Changing a nanobody against a DUF4399 domain-containing protein

The target is a DUF4399 domain-containing protein from Nitriliruptor sp.

Target sequence: MADMDHTDAEDYSIEDQPDDAAARFVSPSDGETVTSPFTVELAADGVELAPVGAPVAGEAHLHVMADIGCYETGELIPGPSDEDEAEGRFHLGDGSDSREIDLEPGTYELCVQLADGIHTAYGDTETITVTVE

Starting nanobody, numbered sequentially along the chain: QVQLVESGGGSVQAGGSLRLSCAASGYIFSADFIAWFRQAPGKGDERVAVIETSTGRTNYADSVKGRFTISQDNAKNTVYLQMNSLKPEDTALYYCASMTIEDNELFINNWGQGTQVTVSS

Predicted starting complex, target first:
Amino acid sequence: MADMDHTDAEDYSIEDQPDDAAARFVSPSDGETVTSPFTVELAADGVELAPVGAPVAGEAHLHVMADIGCYETGELIPGPSDEDEAEGRFHLGDGSDSREIDLEPGTYELCVQLADGIHTAYGDTETITVTVE
Amino acid sequence: QVQLVESGGGSVQAGGSLRLSCAASGYIFSADFIAWFRQAPGKGDERVAVIETSTGRTNYADSVKGRFTISQDNAKNTVYLQMNSLKPEDTALYYCASMTIEDNELFINNWGQGTQVTVSS
């Protein structure tokens, strides 16, 4: 018999993402001193990394926030705009797990977070402190 | 460029229904997604529903899932938000926006000025 679900577009909710989804830092270590630009190396647990696009359960991309904390589950992470990096938002929208971050000298709290393909924040986060010289 | 104009807002009692329209003056399908947002008094913006224009696939905020339905009518260049089982907490300014993906980034390109929805208890 043919598919009985012929009238509906496929729905998605952020709650369709895995319960154990998490983002974490591989480097730098918490408390590390770095020189700018520096590379963050990140990991995603419980999901596969993918570029921005139509949301797929089990797929995400990474964001890093400097001194603004991570977003609440279900919130939109803003961007892109010319102000993103000045406002402390760094995107890995291609689904990569590393990028360079350029920050003025100072001490920062960096928070890493997953988002679905349309920038809806979710999952467990991690915060580390770095000092930029 | 595309201009977006919302309509269909108004006052209803809790449990009631409303249908919002987002009419585009240009080619709506140049956008990858159309989304409905709402801004309640004293709160930030919440994206409540998204439709992918090429496939008709949808995405909903948990707060509205099962009660709201986003749809598109290609012939009318219009996106709708059917809102059922309305609650007082759904009271907000509702507006639509177009979004595109360029160079692995998600942009909001255009948005309307909004239509007010008020739900009385």
């Amino acid at each position: 018999m043919a598919d009985m679900d012929h009238t509906d577009a496929e729905d998605y909710s952020i709650e369709d993402q895995p319960d154990d989804a998490a983002a974490r830092f591989v480097s730098p270590s918490d408390g590390e001193t770095v020189t700018s630009p520096f590379t963050v190396e990140l990991a995603a647990d419980g999901v596969e990394l993918a570029p921005v696009g139509a949301p797929v359960a089990g797929e995400a991309h990474l964001h890093v926030m400097a001194d603004i904390g991570c977003y609440e589950t279900g919130e939109l992470i803003p961007g892109p705009s010319d102000e993103d990096e000045a406002e402390g938002r760094f995107h890995l929208g291609d689904g990569s797990d590393s990028r360079e971050i350029d920050l003025e000298p100072g001490t920062y709290e960096l928070c890493v977070q997953l988002a679905d393909g349309i920038h809806t924040a979710y999952g467990d986060t991690e915060t580390i402190t770095v000092t930029v010289e | 460029q595309v201009q977006l104009v919302e309509s269909g807002g108004g006052s209803v009692q809790a449990g009631g229904s409303l249908r919002l329209s987002c009419a585009a003056s240009g080619y709506i399908f140049s956008a990858d997604f159309i989304a409905w947002f709402r801004q309640a008094p004293g709160k930030g913006d919440e994206r409540v529903a998204v439709i992918e224009t090429s496939t008709g696939r949808t995405n909903y905020a948990d707060s509205v899932k099962g009660r709201f339905t986003i749809s598109q009518d290609n012939a009318k260049n219009t996106v709708y938000l059917q809102m059922n089982s309305l609650k007082p907490e759904d009271t907000a300014l509702y507006y639509c926006a177009s979004m595109t993906i360029e160079d692995n980034e998600l942009f909001i390109n255009n948005w309307g000025q909004g239509t007010q929805v008020t739900v009385s208890s």

Every structure and binding outcome here comes from computation, and nothing has been measured.

Step 1 makes Arg57Tyr + Asn59Trp + Leu106Phe in the nanobody. In CDR2, Arg57 grazes the target's Ala9 and Glu10, while Asn59 hydrogen-bonds to the backbone of target Tyr12 and lies against Tyr12 and Ile118. Leu106, in CDR3, meets target Ile118 and His119. The variant ranks far lower than the start, which remains the current lead. No reliable binding arrangement emerges. The aromatic rings may crowd the interface, but the blame cannot be assigned to any one.

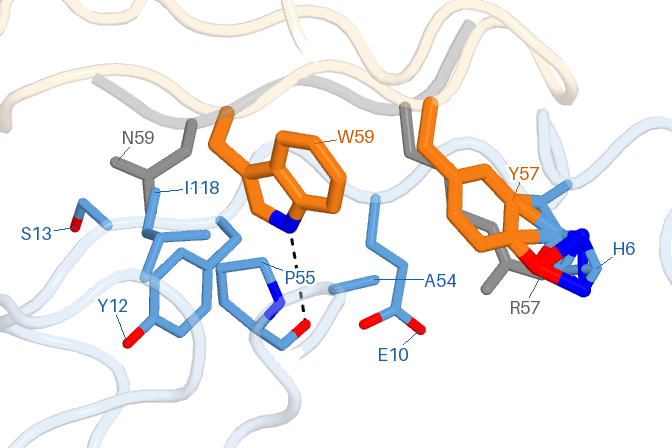
Asn59Trp and Arg57Tyr near target Glu10, Tyr12, Pro55 and Ile118, with old side chains gray, new ones orange and target residues blue. Throughout, dashed lines are the polar contacts of just the one model drawn; only those that persist from model to model count as bonds in the text.

Step 2 tries Ile108Met in CDR3, where the isoleucine only brushes target Leu76. It scores below the current lead and is dropped. The complex is too uncertain to interpret, and so slight an original contact does not explain the loss.

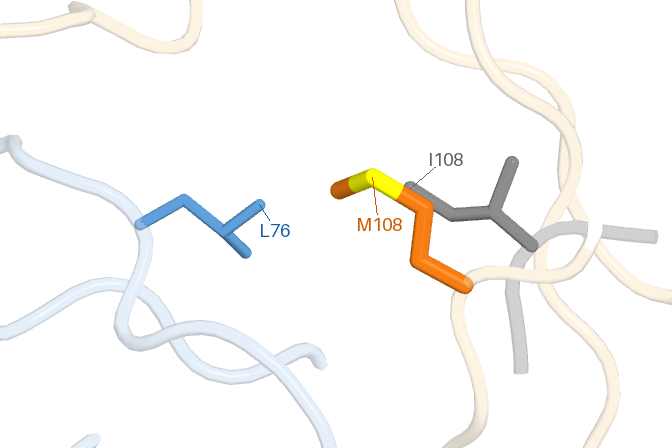
Ile108Met beside target Leu76.

Step 3 combines Gly56Arg + Asn104Tyr + Phe107Tyr. Gly56, in CDR2, has no lasting contact with the target. In CDR3, Asn104 rests against target Asp94 and Phe107 against target Pro80. The combination is predicted to be beneficial and becomes the current lead. Arg56 finds no steady partner and Tyr107 keeps the Pro80 contact, while Tyr104 spreads over target Pro51, Gly93 and Asp94. A flat ring suits proline and glycine surfaces, so this wider coverage may help, though the gain belongs to the three changes together.

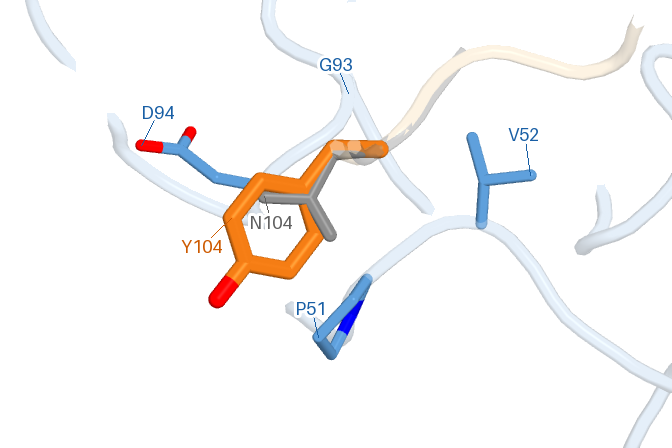
Asn104Tyr among target Pro51, Val52, Gly93 and Asp94.

Step 4 introduces Leu106Pro at a nanobody residue that, in the current lead, leans on target Ile118. The change is predicted to be strongly deleterious and is discarded. The nanobody cannot be placed with confidence. Proline shortens the side chain, removes a backbone NH and restricts the backbone's angles, any of which could disturb CDR3.

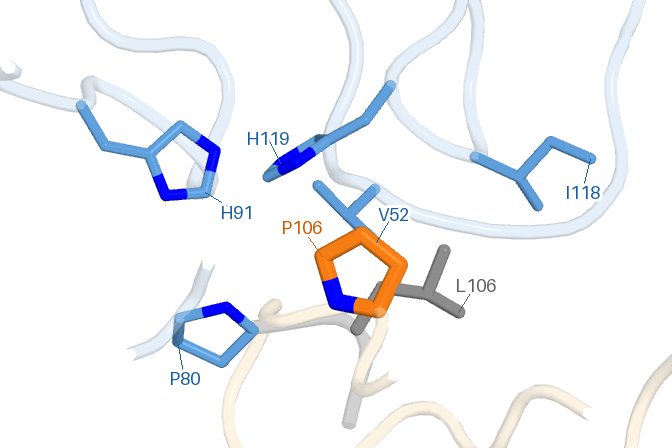
Leu106Pro with target Val52, Pro80, His91, Ile118 and His119.

Step 5 is Arg57Asn, replacing a CDR2 arginine that now just skims target Pro55. This design ranks higher and takes over as the current lead. Asn57 hydrogen-bonds to the backbone of target Glu10, and nanobody Tyr60 regains a backbone-to-backbone hydrogen bond with target Tyr12 that it had at the start. In this setting, the short amide may help CDR2 settle alongside the target's N-terminal loop.

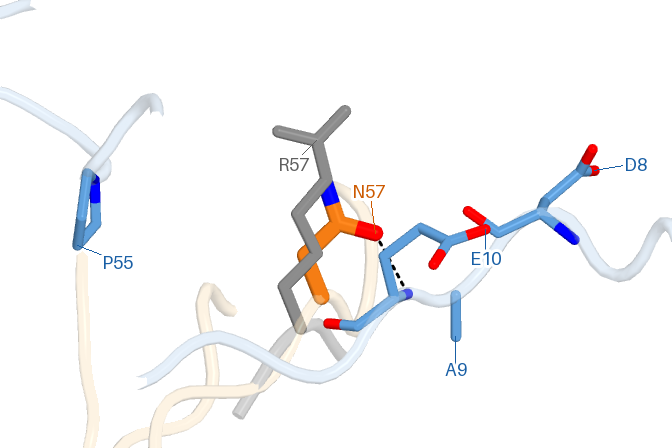
Arg57Asn near target Asp8, Ala9, Glu10 and Pro55.

Step 6 turns to CDR1 with Phe33Tyr. The phenylalanine sits against target Ala54 and Ile118. The variant scores far below the current lead and is set aside, with no dependable model of its complex. Tyrosine adds only a hydroxyl, which suggests that this nonpolar spot lacks either room or a hydrogen-bond partner for it.

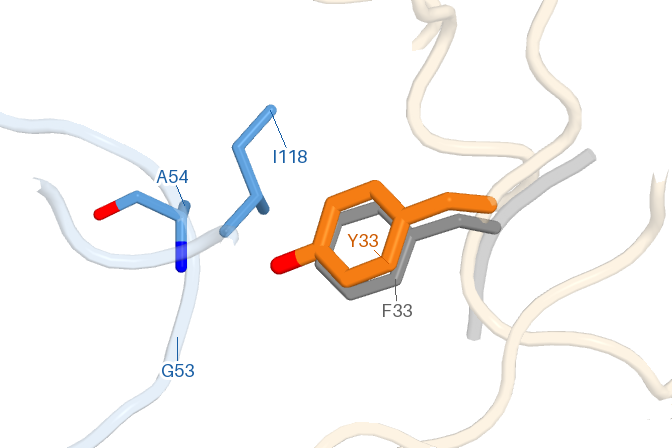
Phe33Tyr beside target Gly53, Ala54 and Ile118.

Step 7 puts Phe33Trp at the same contact with target Ala54 and Ile118. It too ranks far lower, so Phe33 stays. Again the binding arrangement is unresolved. Both replacements are larger than phenylalanine and carry a polar group, pointing to a snug, hydrophobic site.

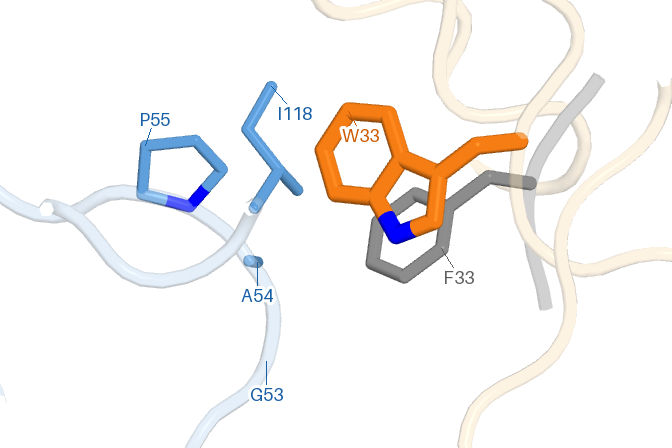
Phe33Trp beside target Gly53, Ala54, Pro55 and Ile118.

Step 8 makes Glu105Met in CDR3. The glutamate lies against target Pro80 and His91 and hydrogen-bonds to the histidine. The change is predicted to be deleterious and is not kept. Met105 still reaches Pro80 but loses His91, and nanobody Arg47 loses touch with target Leu76. Methionine is a poor hydrogen-bond acceptor, so the missing polar link is a likely cause.

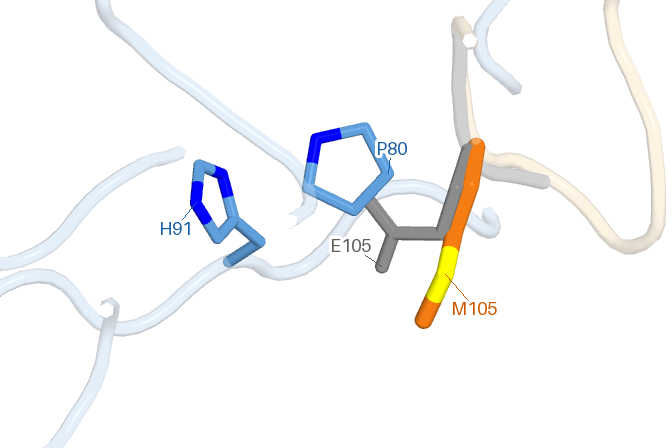
Glu105Met with target Pro80 and His91.

Step 9 tries Leu106Thr, again replacing the leucine that meets target Ile118. The design falls far below the current lead and is dropped. With no trustworthy complex to inspect, one can only infer that a hydroxyl is unwelcome beside this hydrophobic part of the target.

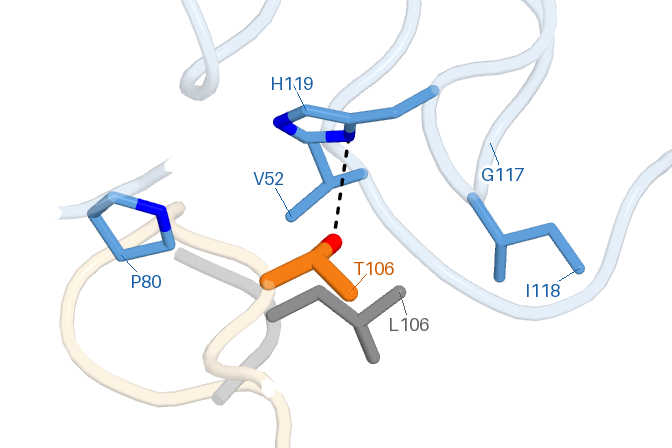
Leu106Thr near target Val52, Pro80, Ile118 and His119.

Step 10 brings Asn59Val to CDR2, where the asparagine is nestled against target Tyr12 and Ile118. It scores above the current lead and is carried forward. Val59 keeps both neighbors and adds target Pro55, although nanobody Glu105 is left with only its hydrogen bond at target His91. A compact hydrocarbon side chain probably suits these largely nonpolar surroundings better than an amide does.

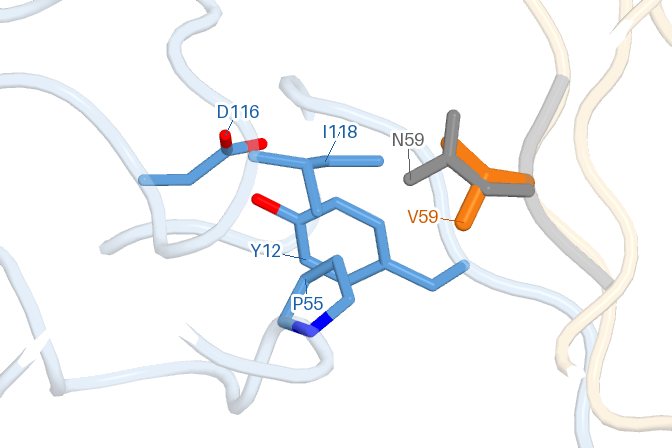
Asn59Val among target Tyr12, Pro55, Asp116 and Ile118.

Step 11 is Phe29Leu, at a CDR1 position with no persistent target contact. The change is predicted to be neutral, and the current lead stands. Leu29 does not engage the target either, which fits a position outside the interface.

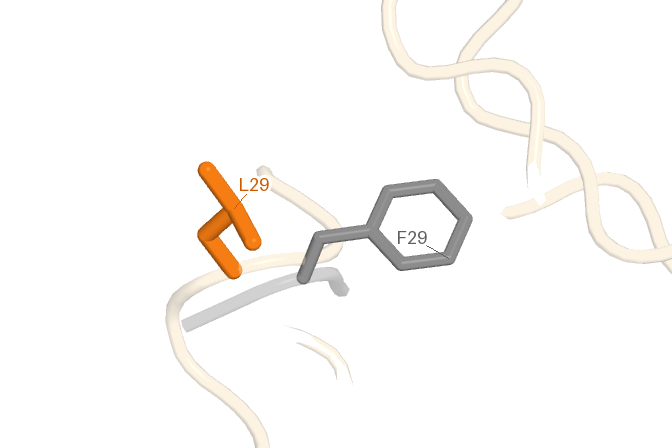
Phe29Leu, with no target residue close enough to draw.

Step 12 joins Asn57Arg + Leu106Val + Asn109Asp. Nanobody Asn57 bonds to the backbone of target Glu10, Leu106 touches target Ile118, and Asn109, in CDR3, has no regular partner. The variant ranks level with the current lead and is not adopted. Arg57 hydrogen-bonds to the backbone of target Pro55, Val106 meets target Val52 and His119, and Asp109 stays unengaged. The new contacts may simply offset the old, and asparagine's earlier advantage over arginine may depend on the neighboring residues.

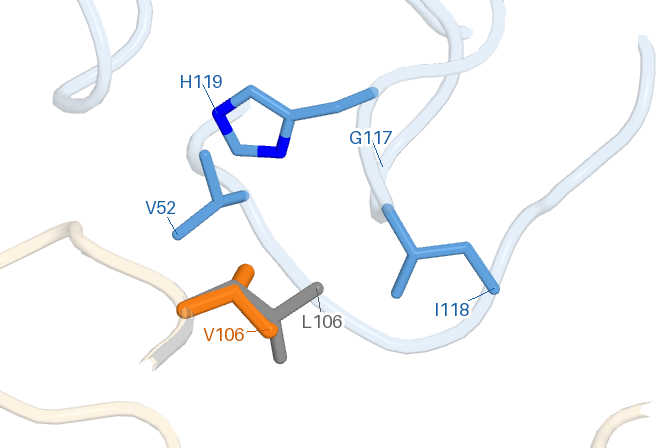
Leu106Val near target Val52, Gly117, Ile118 and His119.

Step 13 uses Thr55Gly + Asn57Arg + Leu106Val. Nanobody Thr55, in CDR2, has no steady contact, while Asn57 and Leu106 meet target Glu10 and Ile118 as before. The set is predicted to be neutral, leaving the current lead in place. Gly55 stays clear of the target, Arg57 both rests on target Pro55 and bonds to its backbone, and Val106 again finds target Val52 and His119. Nanobody Met99 also picks up target Ile118. This again looks like an even exchange.

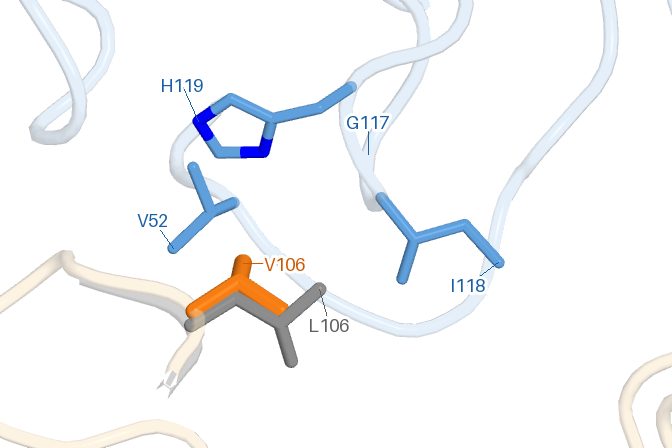
Leu106Val with target Val52, Gly117, Ile118 and His119.

Step 14 makes Val50Gln in CDR2, where the valine presses against target Ile118. The result ranks lower, so the valine is retained. Gln50 still touches Ile118, but nanobody Lys65 loses its close packing with target Ser13. A longer, polar side chain is probably a poorer match for isoleucine and may nudge the neighboring interface.

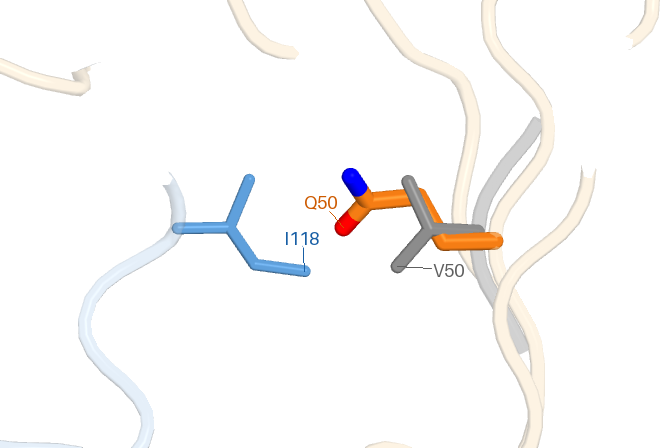
Val50Gln beside target Ile118.

Step 15 tests Leu106Val alone, replacing the leucine next to target Ile118. It scores about the same as the current lead, which keeps Leu106. Val106 shifts to target Val52 and His119, while nanobody Met99 gains contact with Ile118. Valine and threonine have nearly the same shape, so the contrast with step 9 suggests that polarity, more than shortness, was threonine's problem.

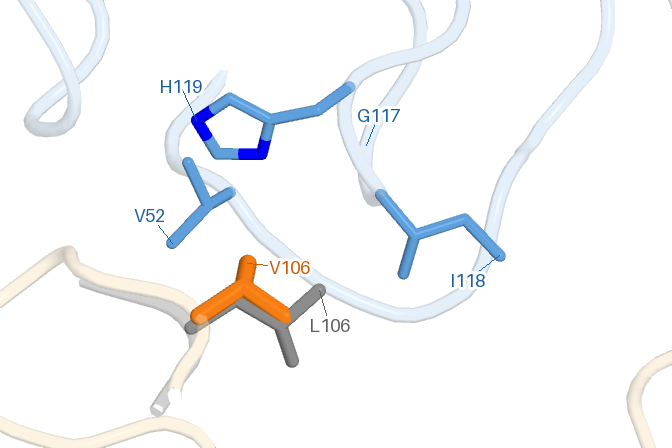
Leu106Val among target Val52, Gly117, Ile118 and His119.

Step 16 introduces Tyr104Glu in CDR3, where the ring covers target Pro51, Gly93 and Asp94. The change is predicted to be strongly deleterious and is rejected. Glu104 stays beside Gly93 and Asp94 but no longer reaches Pro51. Losing the ring and placing a negative charge next to an aspartate probably both contribute.

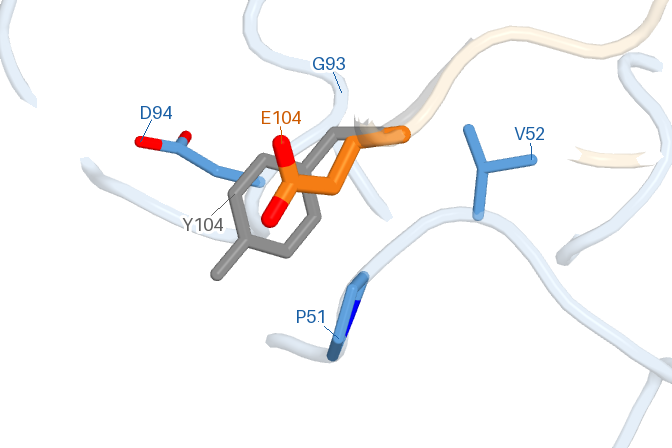
Tyr104Glu near target Pro51, Val52, Gly93 and Asp94.

Step 17 tries Asn109Asp alone, at a nanobody position with no lasting target contact. The ranking is essentially unchanged, and the change is not taken up. Asp109 makes no steady contact either, so its charge likely sits too far away to matter.

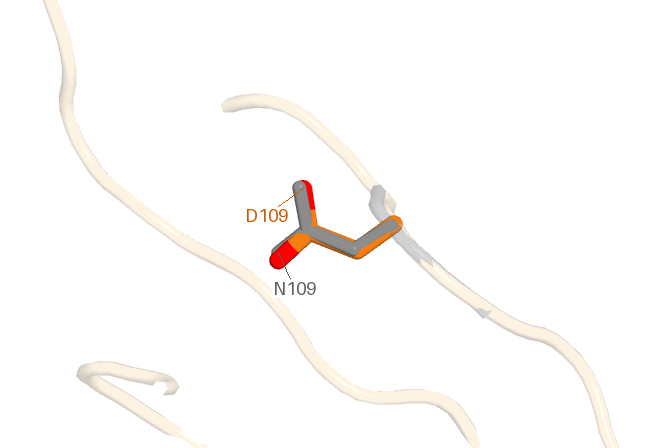
Asn109Asp, with no target residue near enough to show.

The best design is the one from step 10, carrying Gly56Arg + Arg57Asn + Asn59Val + Asn104Tyr + Phe107Tyr. It ranks far higher than the start, and its interface is predicted with confidence.

Its sequence is: QVQLVESGGGSVQAGGSLRLSCAASGYIFSADFIAWFRQAPGKGDERVAVIETSTRNTVYADSVKGRFTISQDNAKNTVYLQMNSLKPEDTALYYCASMTIEDYELYINNWGQGTQVTVSS

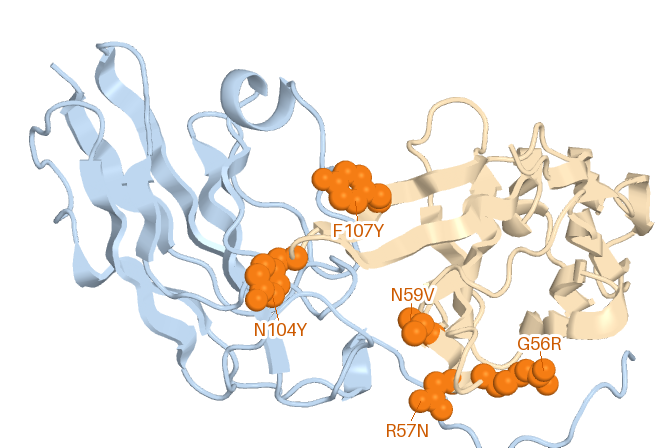
The whole final complex, with the target pale blue, the nanobody pale orange and side chains that differ from the start as orange spheres.

The predictions favor a binder that surrounds target Ile118 with well-fitted nonpolar side chains: phenylalanine at nanobody position 33, valine at 50 and 59, and leucine or valine at 106. Framework Arg47 borders this patch, hydrogen-bonding to target Thr120 and the Ile118 backbone. Along the target's N-terminal loop, nanobody Thr58 and Tyr60 pair backbone to backbone, and Lys65 forms a salt bridge with target Glu15, though these positions were not varied. Position 57 can bond to the target backbone with asparagine or, in some combinations, arginine.

In CDR3, the predictions favor tyrosine at 104 over target Pro51 and Gly93, and a hydrogen-bond acceptor such as glutamate at 105 for target His91. The best design also lays Ile101 against target Val52 and Gly53, and an aromatic ring at 107 against target Pro80. The changes to avoid are larger, more polar rings at nanobody position 33, glutamine at 50, glutamate at 104, proline or threonine at 106, and methionine at 105 or 108. The changes tried at 29 and 109, which make no steady contact, offer no predicted gain.